Researcher: The target is phage tail protein E from Pasteurellaceae, or possibly one domain of it: MSDVIVALYFPIQDGEGKTITELKIRRPKAKDIRKMKGSTDIEQSISLLSIVTGLVPEDLDELDIADFKRAAEVVEKMQKGKLN

The starting design is a minibinder of 94 residues: SEEERRAAREILRLLIEAGILLRRYREEGVPREEARRVLRRVALAMDEEFGVDFEEEVEDPDMTQEEAEELYEAMVKYFVLMVRVRRRFFGEDQ

Modelled complex:
Amino acid sequence: MSDVIVALYFPIQDGEGKTITELKIRRPKAKDIRKMKGSTDIEQSISLLSIVTGLVPEDLDELDIADFKRAAEVVEKMQKGKLN
Amino acid sequence: SEEERRAAREILRLLIEAGILLRRYREEGVPREEARRVLRRVALAMDEEFGVDFEEEVEDPDMTQEEAEELYEAMVKYFVLMVRVRRRFFGEDQ
């Protein structure tokens, strides 16, 4: 359906110094999961989040743990409660 | 929660059944309809429980056996990740 916006409690900077204040997360598809990389659940979560947001993993590595947890919950719950 | 654990066990059961069916008839080159039905059930349950969209692949009438196996492996990979994420971040024990 529509992308979900997660406003960050703790904004991060991209590699060019631009402030990222939100994540725009789309639903994962089979091809996204096949491209997902990492040996740990955290690495895999960052990889998937990178794919569905279009942000590079290095920028997502800077997320506060509270914001990362909220983003992970959004990905897990995108169909529960039916988003528009 | 107990509902989340029950749903995860049902998805696991369906994944095991799908894997057996895909392997049993692998040599045919096209997935048997009974395997396709189980894959559709997995896709529905994972979409409802974990918010992942497998509809395009599972509803493809021209899906080959190789594509069905790739879809199955993606389903397993995502299921495992989601169970681990639940345990790590949300305090769900066995």

What does the site look like?

Modeller: Every structure and binding outcome here is computed, with none measured. The binder's fourth helix lies across hydrophobic target residues, including I33, M36, L48 and F68. Around them are charged target residues such as R27, D41, E76 and K80. The binder's other three helices and a loop add further contacts. Each candidate is compared with its parent, the best design so far.

Researcher: What does M82N do in the fourth helix?

Modeller: It is predicted to bind worse. The binder's M82 only grazes target E76, yet with asparagine the complex has no reliable placement. That faint contact does not explain the result, though a short polar side chain may support the helix less well.

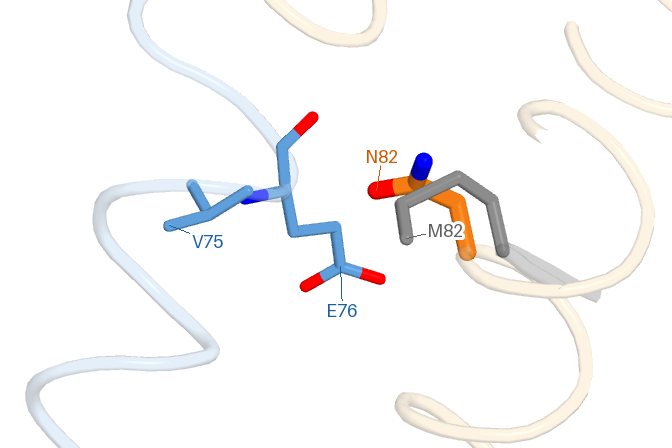
M82N near target V75 and E76, with the old side chain gray, the new one orange and target residues blue. Each close-up shows one of several predicted models, with close polar atoms joined by dashes; the text follows the consensus of the predictions, so the two can differ.

Researcher: And D47L, in the second helix?

Modeller: Predicted binding is weaker. The binder's D47 forms a salt bridge with target R27, while the leucine candidate has no dependable binding mode. Leucine cannot pair with arginine's charge, which probably contributes.

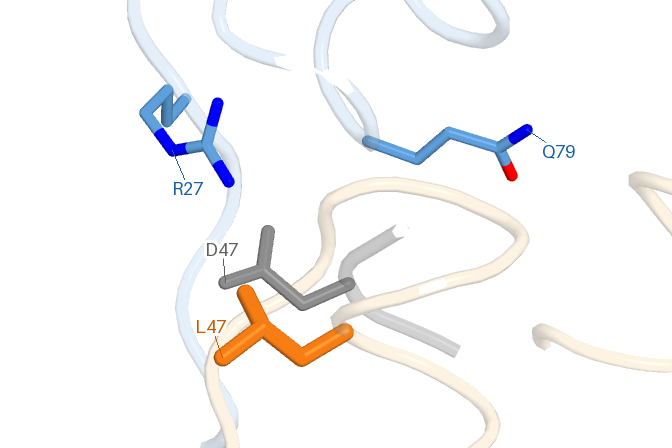
D47L beside target R27 and Q79.

Researcher: How does E57F fare in the third helix?

Modeller: It underperforms in silico. The binder's E57 rests against target A30, and phenylalanine leaves the docking uncertain. With target K31 and R34 nearby, an acid may suit this spot better than an aromatic ring.

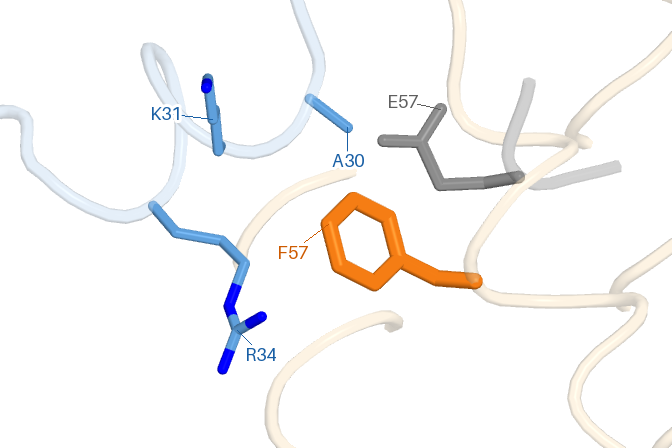
E57F with target A30, K31 and R34.

Researcher: What about F89D, near the end of the fourth helix?

Modeller: It is predicted to be neutral, so the starting design remains the parent. The binder's F89 lies against target F68 and K69, with a backbone hydrogen bond to K69. Aspartate holds no steady contact, and binder R88 and F90 lose some packing. However, binder G51 gains a backbone hydrogen bond with target M78, which may offset those losses.

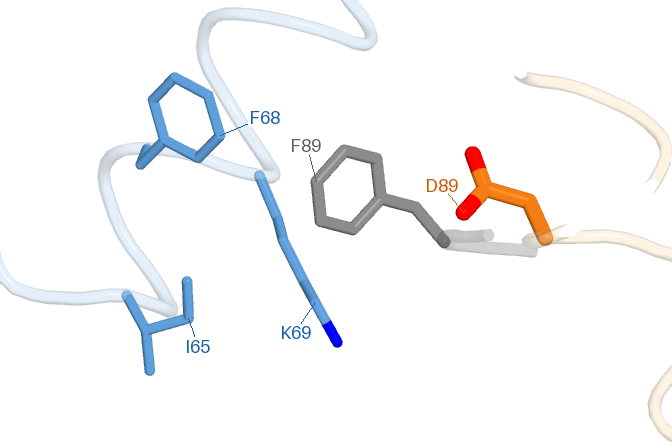
F89D alongside target I65, F68 and K69.

Researcher: What happens with E4R, in the first helix?

Modeller: Predicted binding is far stronger, and this candidate becomes the parent. The binder's E4 forms a salt bridge with target K80, whereas R4 pairs with target E76. Target K80 gains other partners: binder E55 pairs with its charge and binder D47 hydrogen-bonds to its backbone. Binder F89 also reaches target I65. The charge reversal seems to trade one ion pair for a broader network.

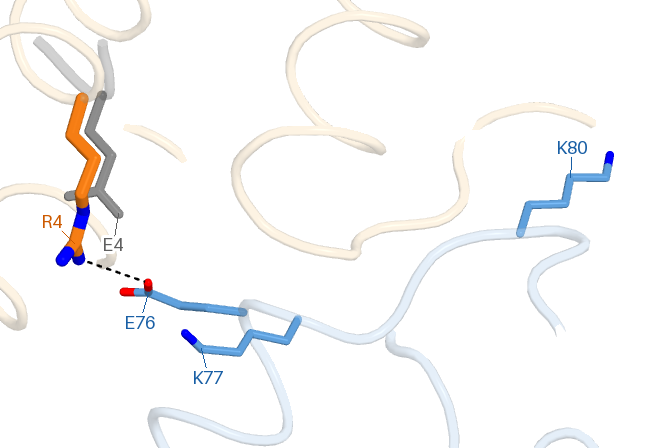
E4R with target E76, K77 and K80.

Researcher: With R4 in place, what does A74Y do?

Modeller: It is predicted to be strongly deleterious. The binder's A74, in the fourth helix, sits against target I33, and with tyrosine no convincing complex emerges. There is probably room for a methyl group here but not for a large ring.

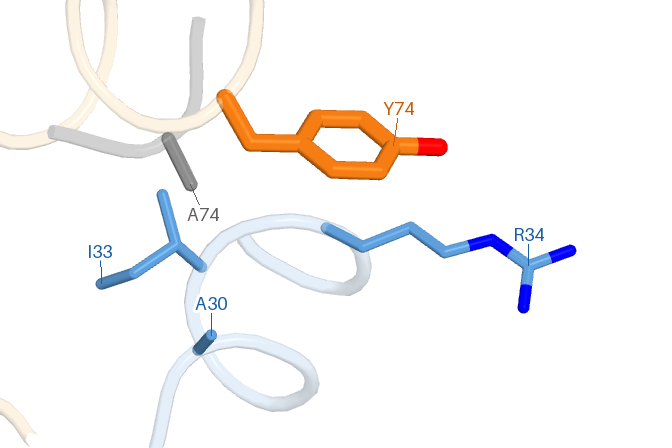
A74Y next to target A30, I33 and R34.

Researcher: And Y78F, one turn along?

Modeller: That candidate is predicted to bind far worse. The binder's Y78 nestles against target I33 and L48, while the phenylalanine version cannot be placed reliably. Only the hydroxyl is removed, which suggests that it matters, but these hydrophobic contacts do not show why.

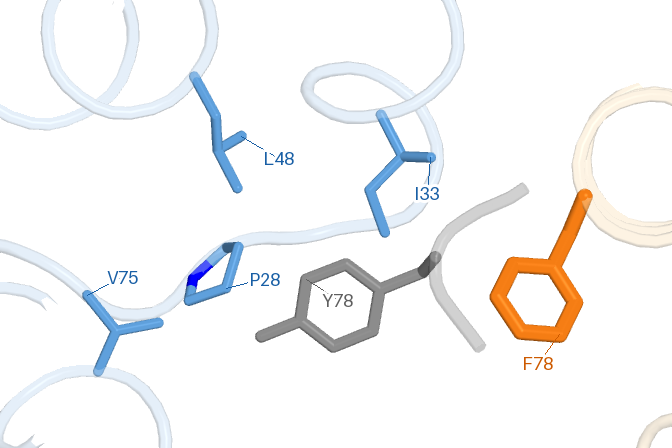
Y78F laid onto the parent's pose, with target P28, I33, L48 and V75.

Researcher: How does D47N compare with the parent?

Modeller: It underperforms by a wide margin in silico. The binder's D47 engages both the charge of target R27 and the backbone of target K80. Asparagine has a similar size and can still form hydrogen bonds, yet the docking becomes uncertain, pointing to a need for the negative charge.

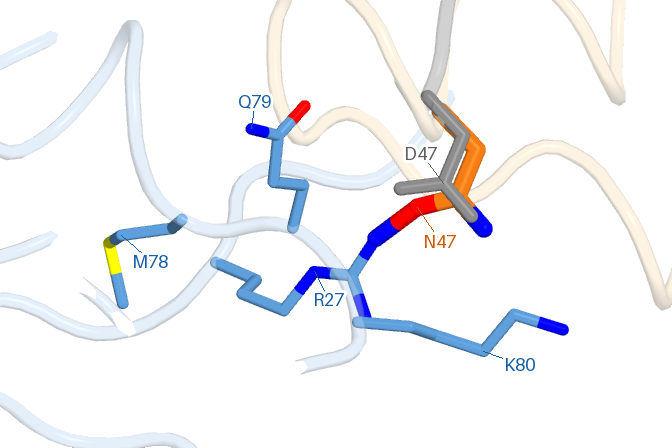
D47N among target R27, M78, Q79 and K80.

Researcher: What does the charge reversal E57R give?

Modeller: Much weaker predicted binding. The binder's glutamate lies against target A30, and with arginine the complex is poorly defined. Repulsion from target K31 and R34 is plausible, and both this and E57F fit a preference for an acid.

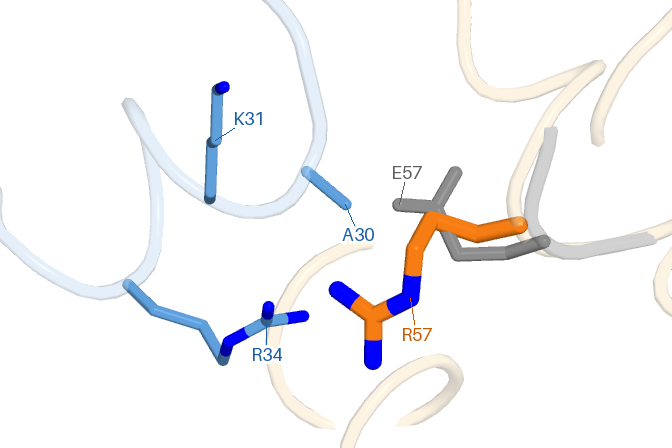
E57R laid onto the parent's pose, near target A30, K31 and R34.

Researcher: What about M82Y?

Modeller: It is predicted to bind much worse. The binder's methionine just brushes target E76, and tyrosine yields no trustworthy arrangement. Since asparagine is also disfavored, a flexible, nonpolar side chain may fit best, although the contacts cannot establish that.

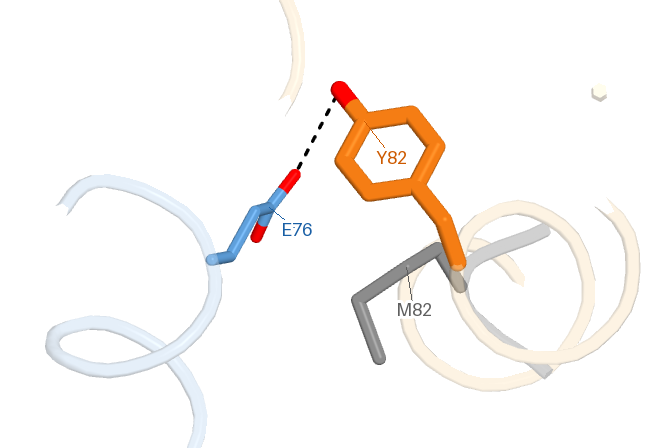
M82Y beside target E76.

Researcher: And R88E, in the fourth helix?

Modeller: The mutation is predicted to be highly deleterious. The binder's R88 lies along target D41 and I42 and forms a salt bridge with D41. Glutamate would put two negative charges together, a likely reason that this candidate has no settled position on the target.

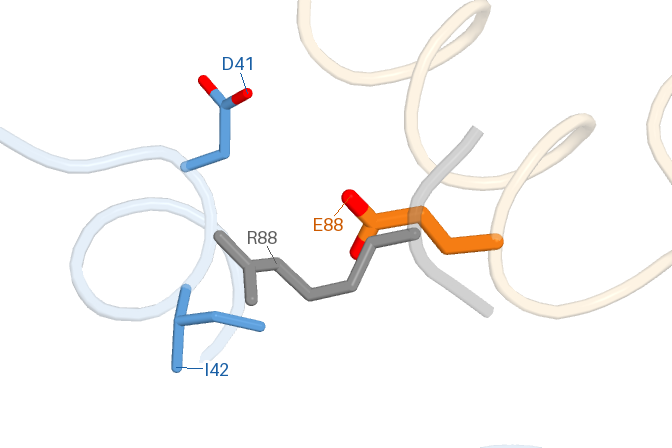
R88E with target D41 and I42.

Researcher: How does F89W do?

Modeller: It underperforms the parent in silico. Tryptophan keeps the binder's contacts with target I65, F68 and K69, but the backbone hydrogen bond to K69 disappears. The larger ring may shift the helix end. F89D also loses that bond and is predicted to be neutral, though on a different parent and with a new bond elsewhere, so this explanation is tentative.

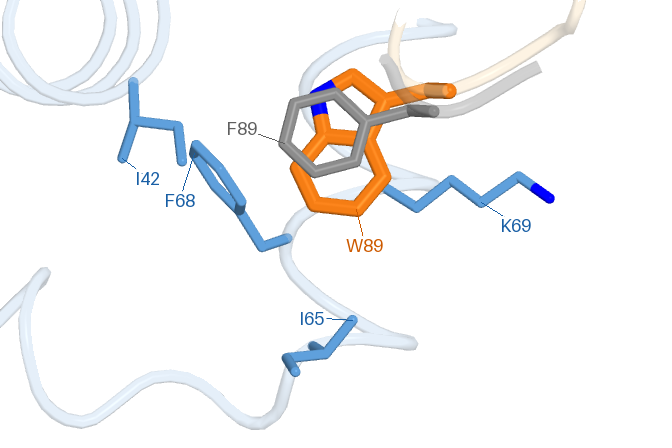
F89W near target I42, I65, F68 and K69.

Researcher: What is the result for R88Y?

Modeller: Predicted binding is far weaker. The binder's arginine pairs with target D41 and touches I42, whereas tyrosine leaves the binding mode unresolved. Together with R88E, this suggests that the position needs a positive charge, for which bulk is no substitute.

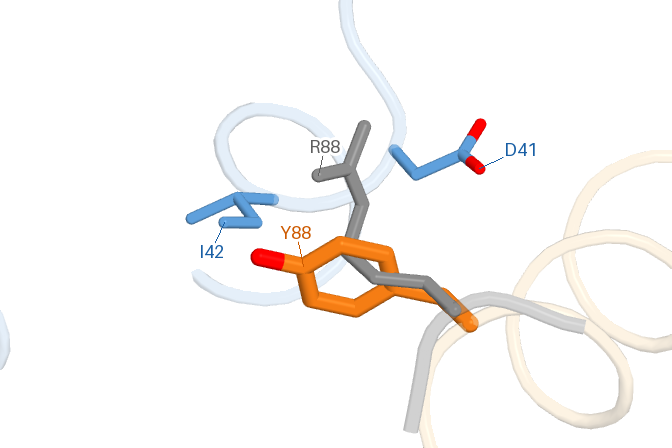
R88Y alongside target D41 and I42.

Researcher: And D47E?

Modeller: It is predicted to bind far worse. Glutamate forms a salt bridge with target K80, replacing aspartate's bridge to target R27 and its bond to the K80 backbone. Binder G51 gains a backbone hydrogen bond with target M78, but binder V52 loses its bond to R27 and binder F89 leaves target I65. All three substitutions here suggest that engaging R27 takes both aspartate's charge and its short reach.

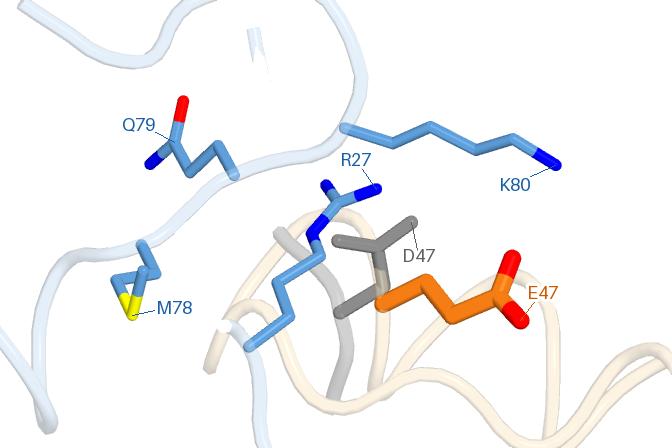
D47E with target R27, M78, Q79 and K80.

Researcher: What does K77R do in the binder's fourth helix?

Modeller: It underperforms heavily in silico. The binder's K77 hydrogen-bonds to the backbone of target I33 and M36 while also fitting snugly against both residues. Arginine keeps the hydrogen bonds but loses the packing, perhaps because its broad, flat tip holds the side chain differently.

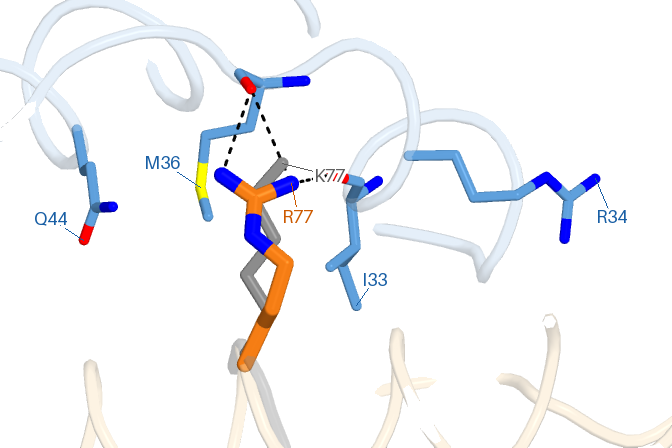
K77R among target I33, R34, M36 and Q44.

Researcher: How about E49D, in the second helix?

Modeller: Predicted binding is much weaker. The binder's E49 only skims target E76, and aspartate makes similarly faint contact with E76 and Q79. Elsewhere, binder R88 loses its packing against target D41. These changes hardly explain so large an effect, though aspartate's lower helix propensity could contribute.

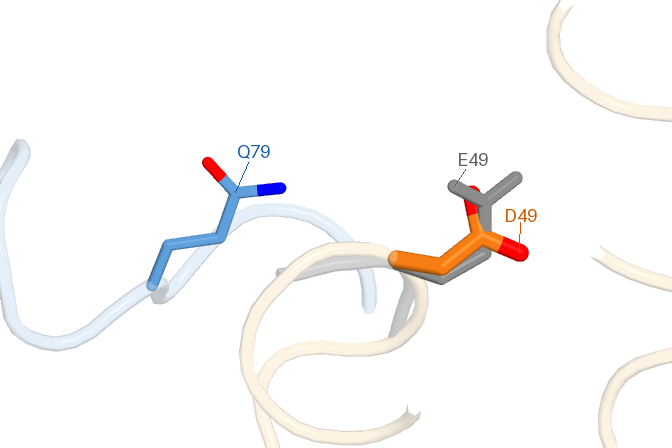
E49D near target Q79.

Researcher: And V52K, in the loop after that helix?

Modeller: It is predicted to be strongly deleterious. The binder's V52 tucks against target P28 and makes a backbone hydrogen bond to target R27. With lysine, no clear docking remains. A long, positive side chain probably fits poorly beside target R27 and K29.

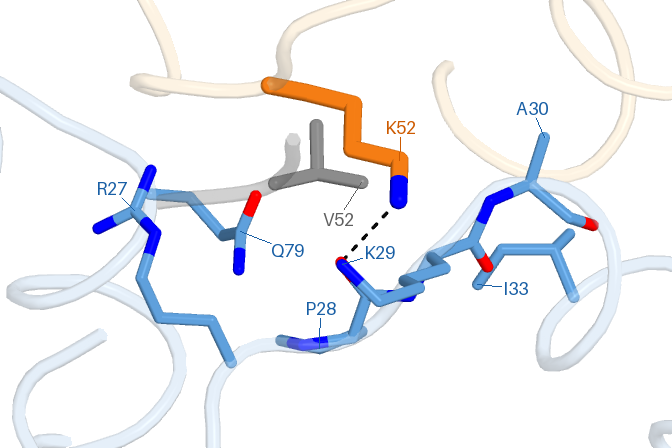
V52K with target R27, P28, K29, A30, I33 and Q79.

Researcher: What does V58A do in the third helix?

Modeller: It outperforms the parent in silico and is carried forward. Neither valine nor alanine has a steady contact with the target, but neighboring residues gain some. Binder V52 meets target K29, binder D53 forms a backbone hydrogen bond with target A30, and binder E57 makes a salt bridge with target R34. The smaller side chain may let the loop and helix settle closer to the target.

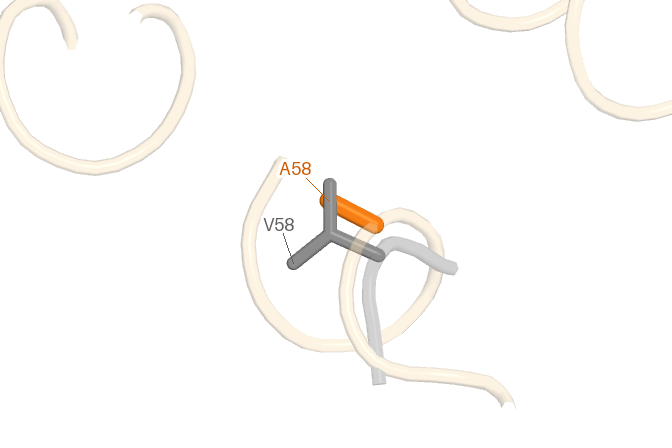
V58A, with no target residue close enough to be drawn.

Researcher: Which design is best overall?

Modeller: The one carrying E4R and V58A, which is predicted to bind far better than the start: SEERRRAAREILRLLIEAGILLRRYREEGVPREEARRVLRRVALAMDEEFGVDFEEEAEDPDMTQEEAEELYEAMVKYFVLMVRVRRRFFGEDQ

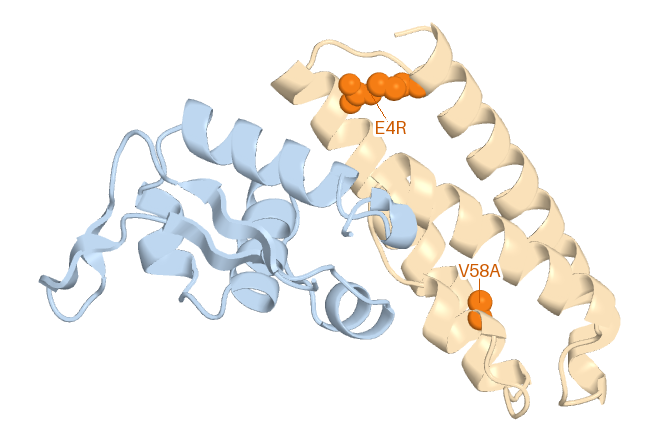
The whole final complex, with the target pale blue, the binder pale orange and the side chains that differ from the start as orange spheres.

Researcher: So what does this target want from a binder?

Modeller: The predictions favor matched charges around a closely fitted hydrophobic center. On the binder, that means arginine at 4 and 88 for target E76 and D41, aspartate at 47 for target R27, and glutamate at 57 for target R34. Around target I33, they favor a small alanine at binder position 74, lysine at 77 and tyrosine at 78.

The binder's V52 and D53 hold the target's R27 to A30 stretch through backbone hydrogen bonds, apparently helped by alanine at 58. Methionine at 82 and glutamate at 49 are preferred despite their modest contacts. Position 89 is less clear, with phenylalanine favored over tryptophan but matched by aspartate in the starting design.

The predictions disfavor bulk at 74, lysine at 52, and removing or reversing the charge at 47, 57 or 88. They also argue against assuming that similar side chains are interchangeable, since D47E, E49D, K77R and Y78F each leave predicted binding far weaker.